Student: The target is a NIPSNAP domain-containing protein from Tumebacillus.

Target sequence: MAVRGFFEYRIEDGKREDYIQLIAKLRAKRTQAGLENYSVSESIDQKNLVVETFLAPSMEEYRDVEAKLLKDPETVELLQTLDTYIVGGLARKRSGFLPN

Starting nanobody, numbered sequentially along the chain: ELQLVESGGGLVQAGGSLTVSCAASGRDIITYTMGWSRQAPGKERELVAGIDVFGKAKYADSVKGRFTISRDNAKNTLYLQMNSLKPEDTAMYYCAAGESPGFSSLSDPDEVYWGQGTQVTVSG

Co-folded model of the target and the binder:
């Protein structure tokens, strides 16, 4: 069953320019690993609130993509750096999966 | 279907050390937040250590400084090194894998894959 995944978080004040550069690199990694229709959107009405969205053919295939990404040292460094740009770190990143 | 099997438990004297292991099969643990919980007779199950997908660890205050959680994703195995053991550490130790991101999933039994446990008994 195809799924639409999302990640939601707030960027720390003062980190927006750094985030823009980082997320471009992470987008390339996620797309190369197999996530489709990947996008990053900033909320219109909530400052620094960001939502990433993407498609995967199934939850199983999403977990396989995630495993591939976590085996790539460059991707791990990008995610650890992202942890420092997010209010509350990656622990406060919300995620979910919806039917597509 | 992730399956978890603990081993390495046993009887140890107070002040001693012990390592328990959790062998995973069916899925790669690299994408799971992993943890160790323990349950003594007549008590509620307590999360004692967790480790996220990046290797960042979190500990209950009662074991901080004495226990070390680690993961070896290549061997699909989770470890708990227990040092300076006390009789209060006596419990059944369970390996846990959280379905959802973050350490909070390790506290919700509906979101956790559990092993069957390994007994640690600290005497003296």

Tutor: Every structure and binding outcome here comes from prediction, with nothing measured.

Student: The first round makes Tyr32→His in the binder's CDR1 loop and Val53→Pro in CDR2. What do the old residues touch?

Tutor: The starting design has no reliable pose, so its contacts are unknown. Predicted affinity is lower with these changes. The variant cannot be placed reliably either, and the start remains the parent, the design we build on.

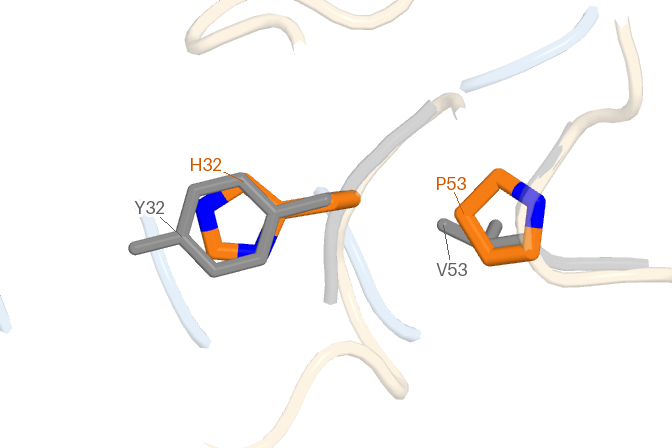
Val53→Pro and Tyr32→His, with the old binder overlaid on the new pose; close-ups show old side chains gray, new ones orange and target residues blue, though none is near enough here. Throughout, dashed lines are the polar contacts of just the one model drawn; the discussion ignores those that don't recur across predictions.

Student: What about Ile30→Val and Thr31→Asn in CDR1?

Tutor: Predicted binding is weaker. One change trims a hydrophobic side chain and the other introduces an amide, but no dependable contacts explain the loss.

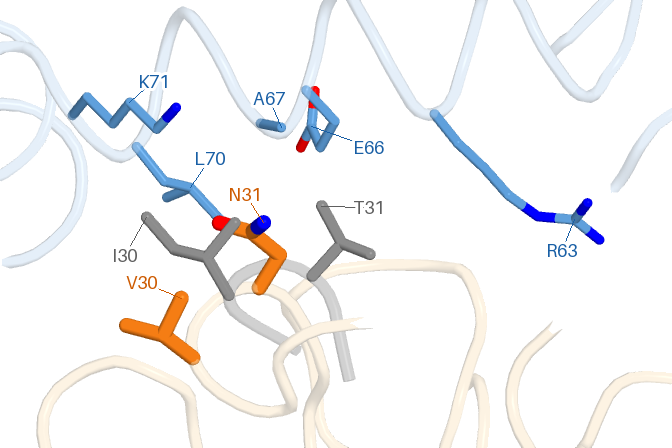
Ile30→Val and Thr31→Asn with target Arg63, Glu66, Ala67, Leu70 and Lys71.

Student: And Arg27→Ser with Tyr32→Val, in the same loop?

Tutor: The pair is predicted to be harmful. It removes a positive charge and an aromatic ring; with the pose unresolved, either could matter.

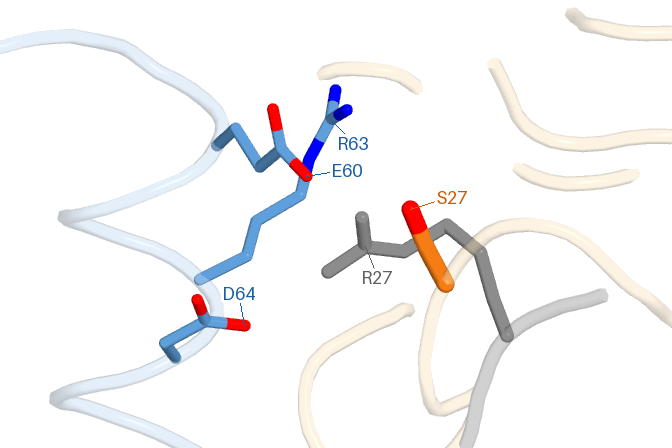
Arg27→Ser with target Glu60, Arg63 and Asp64.

Student: How does Thr31→Glu fare alongside Pro101→His in CDR3?

Tutor: Predicted affinity is lower. The placement is too uncertain to suggest why, and the start is still the parent.

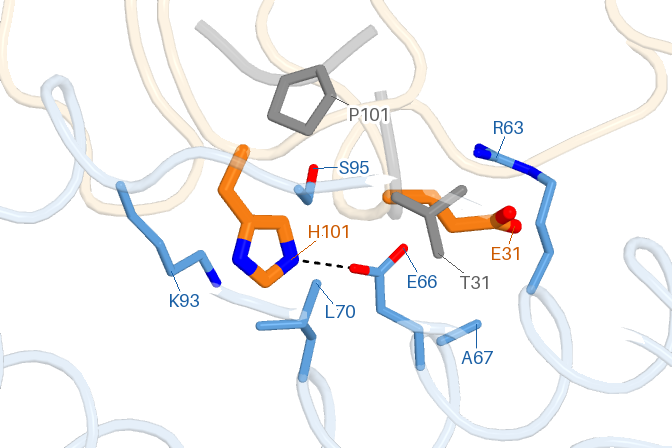
Thr31→Glu and Pro101→His with target Arg63, Glu66, Leu70 and Lys93.

Student: What comes of Asp28→Glu in CDR1 and Ser104→Arg in CDR3?

Tutor: Predicted binding is far stronger, and this becomes the parent. In a pose that is now well defined, Glu28 forms a salt bridge with target Lys71, perhaps helped by its longer reach. Arg104 lies near target Arg92, a pairing of like charges that would normally repel. Since the changes come together, neither gets sole credit.

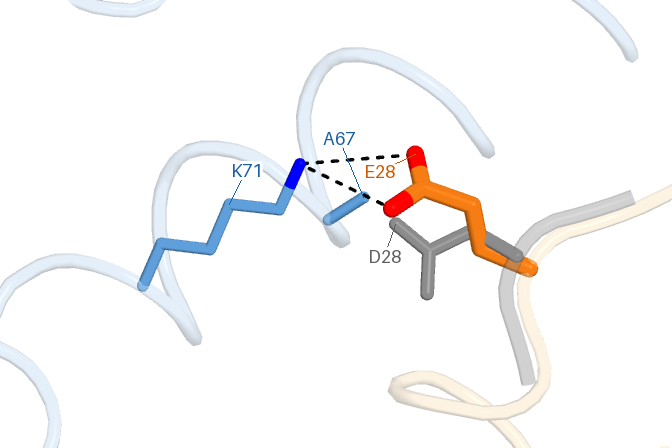
Asp28→Glu with target Ala67 and Lys71.

Student: Next are Gly102→Thr and Val112→Ser in CDR3, where neither old residue has a consistent target contact.

Tutor: They are predicted to be harmless but bring no clear gain, so neither is kept. Thr102 rests against target Ala91, apparently adding little, while Ser112 finds no regular partner.

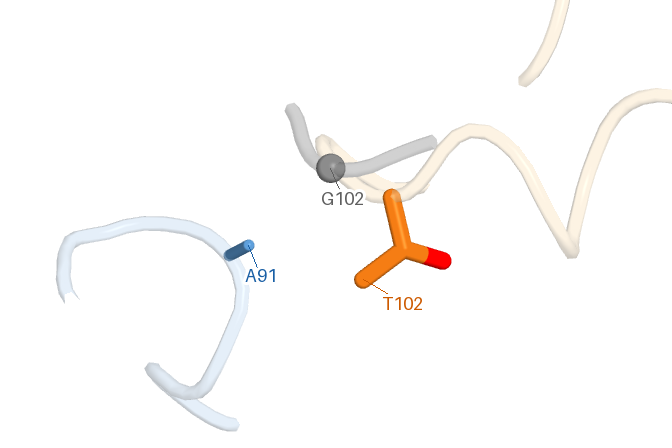
Gly102→Thr with target Ala91.

Student: The binder's Tyr32 lies against target Arg63. What does Tyr32→Lys do?

Tutor: Predicted affinity is much lower, and the pose becomes uncertain. An aromatic ring can lie along an arginine, so a likely reason is that lysine gives up that packing and brings a repelling positive charge.

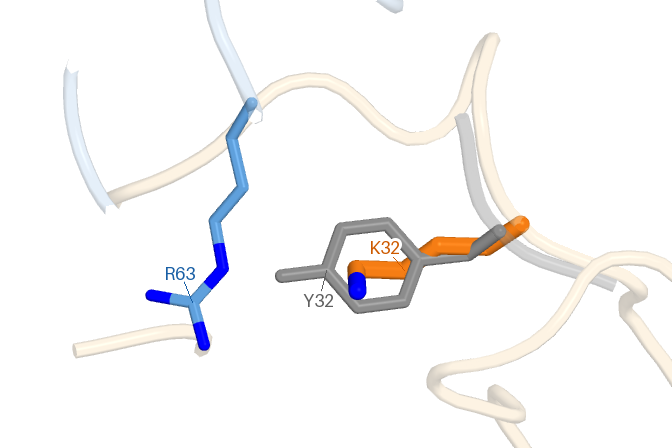
Tyr32→Lys with target Arg63.

Student: What about Gly102→Thr alone, replacing that glycine with no lasting contact?

Tutor: Predicted binding is essentially unchanged, and the parent stays. Thr102 only grazes target Ala91 and Lys93, probably too lightly to matter.

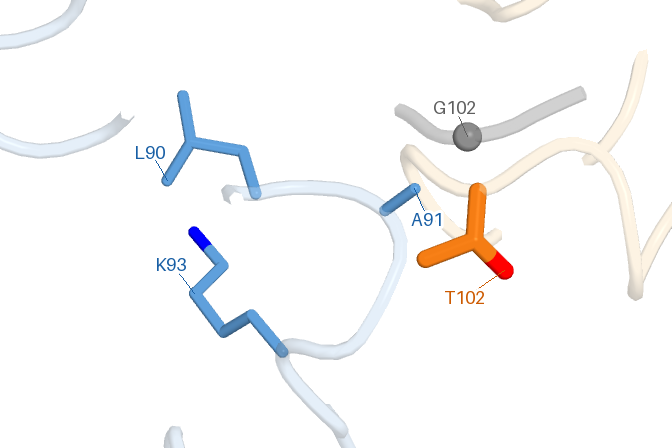
Gly102→Thr with target Leu90, Ala91 and Lys93.

Student: Now Phe54→Met in CDR2, with Pro101→Lys. Phe54 nestles among target Val76, Leu79, Gln80 and Leu90, while Pro101 has no regular partner.

Tutor: This is predicted to be very harmful, and the binder no longer has a trustworthy placement. Flexible methionine may fill that mostly hydrophobic patch less well than a flat ring, though Lys101 could also be responsible.

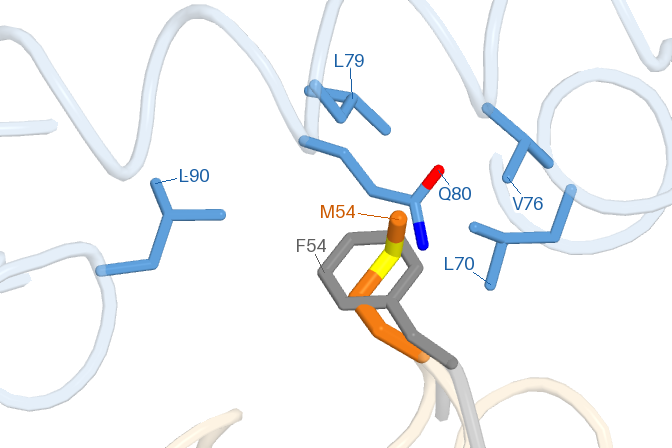
Phe54→Met, overlaid on the parent's pose, with target Leu70, Val76, Leu79, Gln80 and Leu90.

Student: Suppose the ring on that patch gains a hydroxyl, Phe54→Tyr, while Arg104→Pro removes the charge near target Arg92?

Tutor: Predicted binding is weaker. Tyr54 contacts target Leu70, Leu79 and Leu90 and hydrogen-bonds to Lys93, but the packing against Val76 and Gln80 is gone. Pro104 makes no consistent contact. The hydroxyl may shift the ring, or proline may constrain the loop unfavorably.

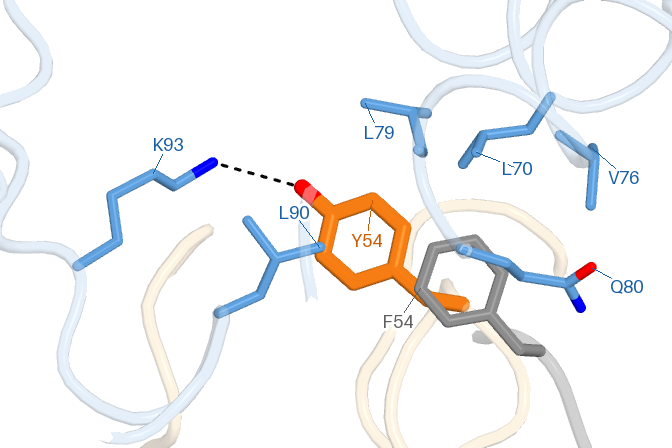
Phe54→Tyr with target Leu70, Val76, Leu79, Gln80, Leu90 and Lys93.

Student: This round combines Pro101→Tyr and Gly102→Thr. Neither old residue steadily engages the target.

Tutor: Predicted affinity is much higher, and both changes enter the parent. Tyr101 packs against target Leu90 and Thr102 against Ala91, although target Arg63 loses its packing with binder Tyr32 and a backbone hydrogen bond with binder Glu99. Because Thr102 alone is neutral, tyrosine seems to drive the gain, possibly with threonine's help. Its ring probably covers hydrophobic surface that proline leaves open.

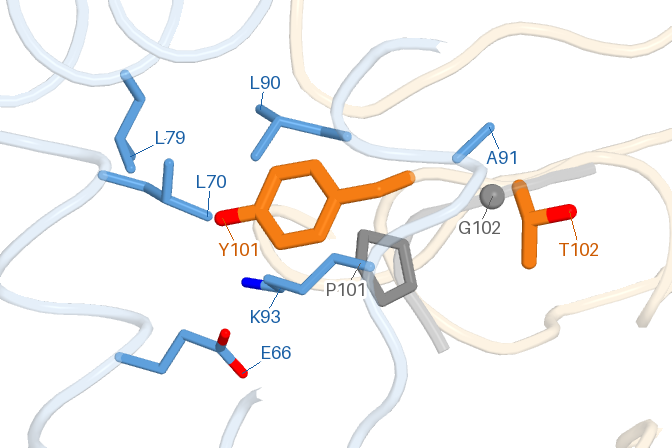
Pro101→Tyr and Gly102→Thr with target Glu66, Leu70, Leu79, Leu90, Ala91 and Lys93.

Student: Glu28 pairs with target Lys71, and Tyr101 meets target Leu90. What happens with Glu28→Asp and Tyr101→Leu?

Tutor: Together they make predicted binding far weaker. Asp28 keeps the salt bridge, whereas Leu101 merely brushes target Glu66, Leu70 and Lys93. That points toward the missing ring, without clearing the shorter acid.

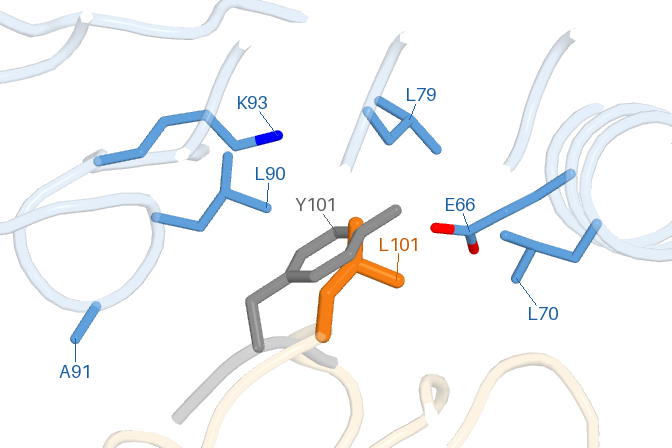
Tyr101→Leu with target Glu66, Leu70, Leu90 and Lys93.

Student: And Tyr101→Glu by itself, replacing the ring beside target Leu90?

Tutor: Predicted affinity is far lower. Glu101 forms a salt bridge with target Lys93 but also approaches the negative Glu66. The new ion pair apparently cannot repay the repulsion and lost packing.

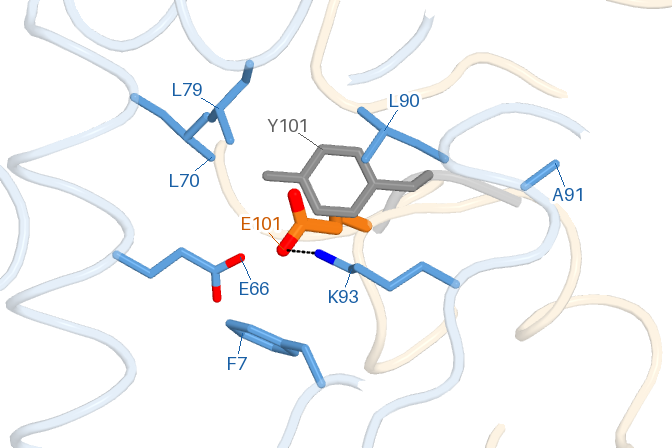
Tyr101→Glu with target Phe7, Glu66, Leu70, Leu90 and Lys93.

Student: Glu111 in CDR3 has no persistent target contact. How does Glu111→Phe do?

Tutor: It is predicted to be helpful and joins the parent. Phe111 has no persistent contact either, so any effect seems indirect, perhaps through loop shape or charge. Elsewhere, binder Arg27 gains a salt bridge with target Asp64, and Tyr101 gains packing against target Glu66. Thr102 trades its packing against target Ala91 for a hydrogen bond to that residue's backbone.

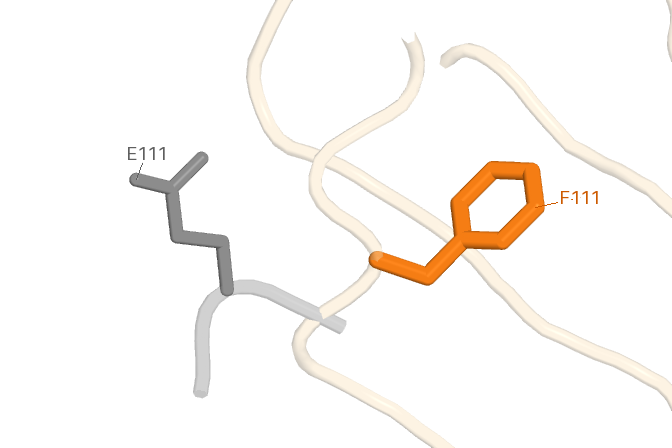
Glu111→Phe, with the old binder overlaid on the new pose and no target residue near enough to draw.

Student: Consider Phe54→Asn with Tyr113→Thr in CDR3. Phe54 still sits among target Val76, Leu79, Gln80 and Leu90, and Tyr113 just skims target Arg63.

Tutor: Predicted binding is much weaker, with no dependable pose. Small, polar asparagine is probably a poor substitute for phenylalanine on that patch, although Thr113 may contribute.

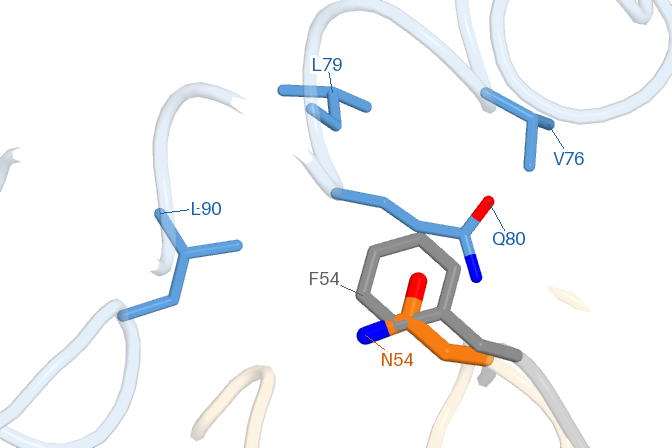
Phe54→Asn, overlaid on the parent's pose, with target Val76, Leu79, Gln80 and Leu90.

Student: What of Thr31→Phe and Thr102→Met? Thr31 fits against target Glu66, Ala67 and Leu70, and Thr102 bonds to the backbone of target Ala91.

Tutor: The combination is predicted to be very harmful. Phe31 contacts target Tyr62, Arg63 and Glu66, leaving Ala67 and Leu70. Met102 lies against target Asp83, Leu90 and Ala91 but lacks the hydrogen bond. Either larger side chain may disturb a fit that suits threonine.

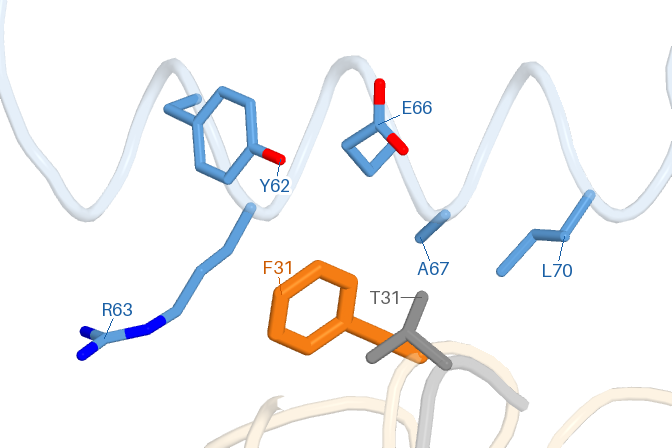
Thr31→Phe with target Tyr62, Arg63, Glu66, Ala67 and Leu70.

Student: Glu99 in CDR3 has a salt bridge with target Arg63. What does Glu99→Tyr give?

Tutor: Lower predicted affinity. Tyr99 packs against that arginine, while binder Arg27 loses its own packing there, along with the close approach of like charges. Thr102 reverts from hydrogen bonding to packing at target Ala91. The arginine seems better served by an opposite charge at this position than by a ring.

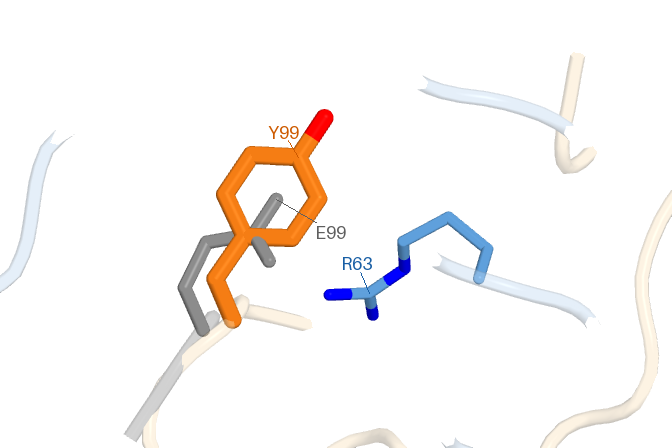
Glu99→Tyr with target Arg63.

Student: Take Arg27→Lys with Tyr101→Phe. Arg27 pairs with target Asp64, lies along Arg63 despite their like charges, and hydrogen-bonds to its backbone. In this parent, Tyr101 packs against target Glu66, Leu70 and Leu79 and hydrogen-bonds to Glu66.

Tutor: Here predicted binding is far weaker. Lys27 holds no steady contact, and Phe101 keeps its packing against target Glu66 and Leu70 but loses Leu79 and the hydrogen bond. Both arginine's broad, hydrogen-bonding tip and tyrosine's hydroxyl may matter.

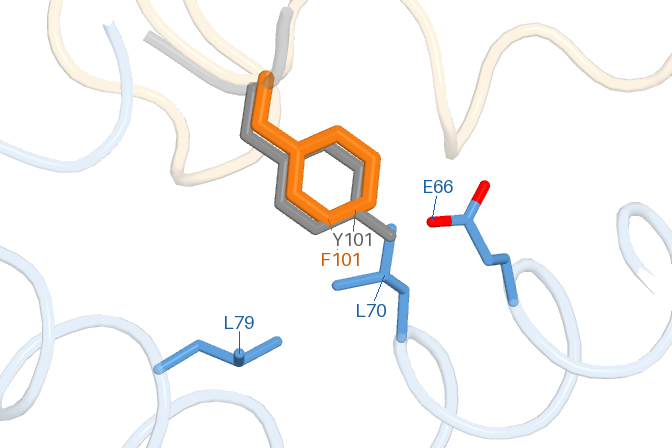
Tyr101→Phe with target Glu66, Leu70 and Leu79.

Student: And Arg27→Lys with Glu99→Gln, where the old residues form salt bridges with target Asp64 and Arg63, respectively?

Tutor: Predicted affinity is lower, so the parent stays. Lys27 only brushes target Glu60, and neutral Gln99 has no regular partner. Losing the salt bridges is a plausible cause, though their shares cannot be separated.

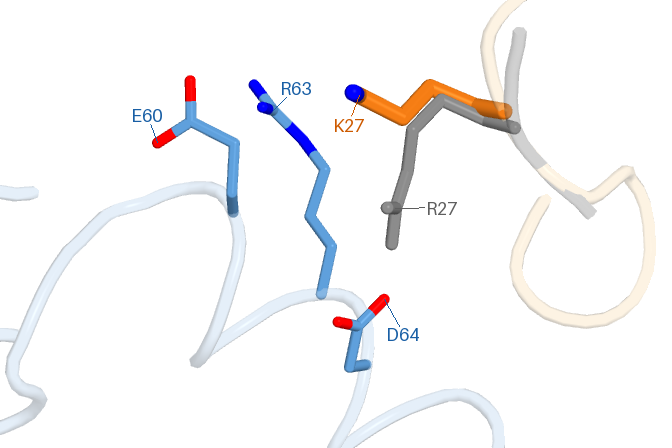
Arg27→Lys with target Glu60, Arg63 and Asp64.

Student: Which design comes out best overall?

Tutor: The one carrying Asp28→Glu, Pro101→Tyr, Gly102→Thr, Ser104→Arg and Glu111→Phe, whose predicted binding is far stronger than the start's.

Its sequence: ELQLVESGGGLVQAGGSLTVSCAASGREIITYTMGWSRQAPGKERELVAGIDVFGKAKYADSVKGRFTISRDNAKNTLYLQMNSLKPEDTAMYYCAAGESYTFRSLSDPDFVYWGQGTQVTVSG

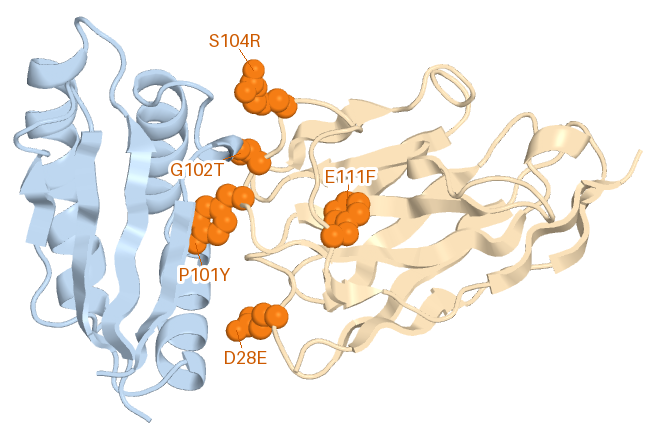
The whole final complex, with the target pale blue, the binder pale orange and side chains that differ from the start as orange spheres.

Student: What does this target want from a binder?

Tutor: On this largely helical site, the predictions favor aromatic packing flanked by matched charges. Binder Phe54 covers target Val76, Leu79, Gln80 and Leu90, while Tyr101 supplies a ring for target Leu70 and Leu79 and a hydrogen bond for Glu66. Hydrophobic Ile30 and compact Thr31 fit around target Ala67 and Leu70.

The favored charges are binder Arg27 for target Asp64, Glu28 for target Lys71, and Glu99 for target Arg63, which also hydrogen-bonds with binder Tyr32. Thr102 reaches the backbone of target Ala91. Arg104 rests against target Gly88 and Ala91, though its own value is unclear, and Phe111 appears to help indirectly.

Single changes argue against lysine at binder position 32, tyrosine at 99 and glutamate at 101. With less certainty, because the changes are paired, the predictions also discourage replacing Phe54, swapping Arg27 for lysine, taking the ring or hydroxyl from Tyr101, and enlarging Thr31 and Thr102.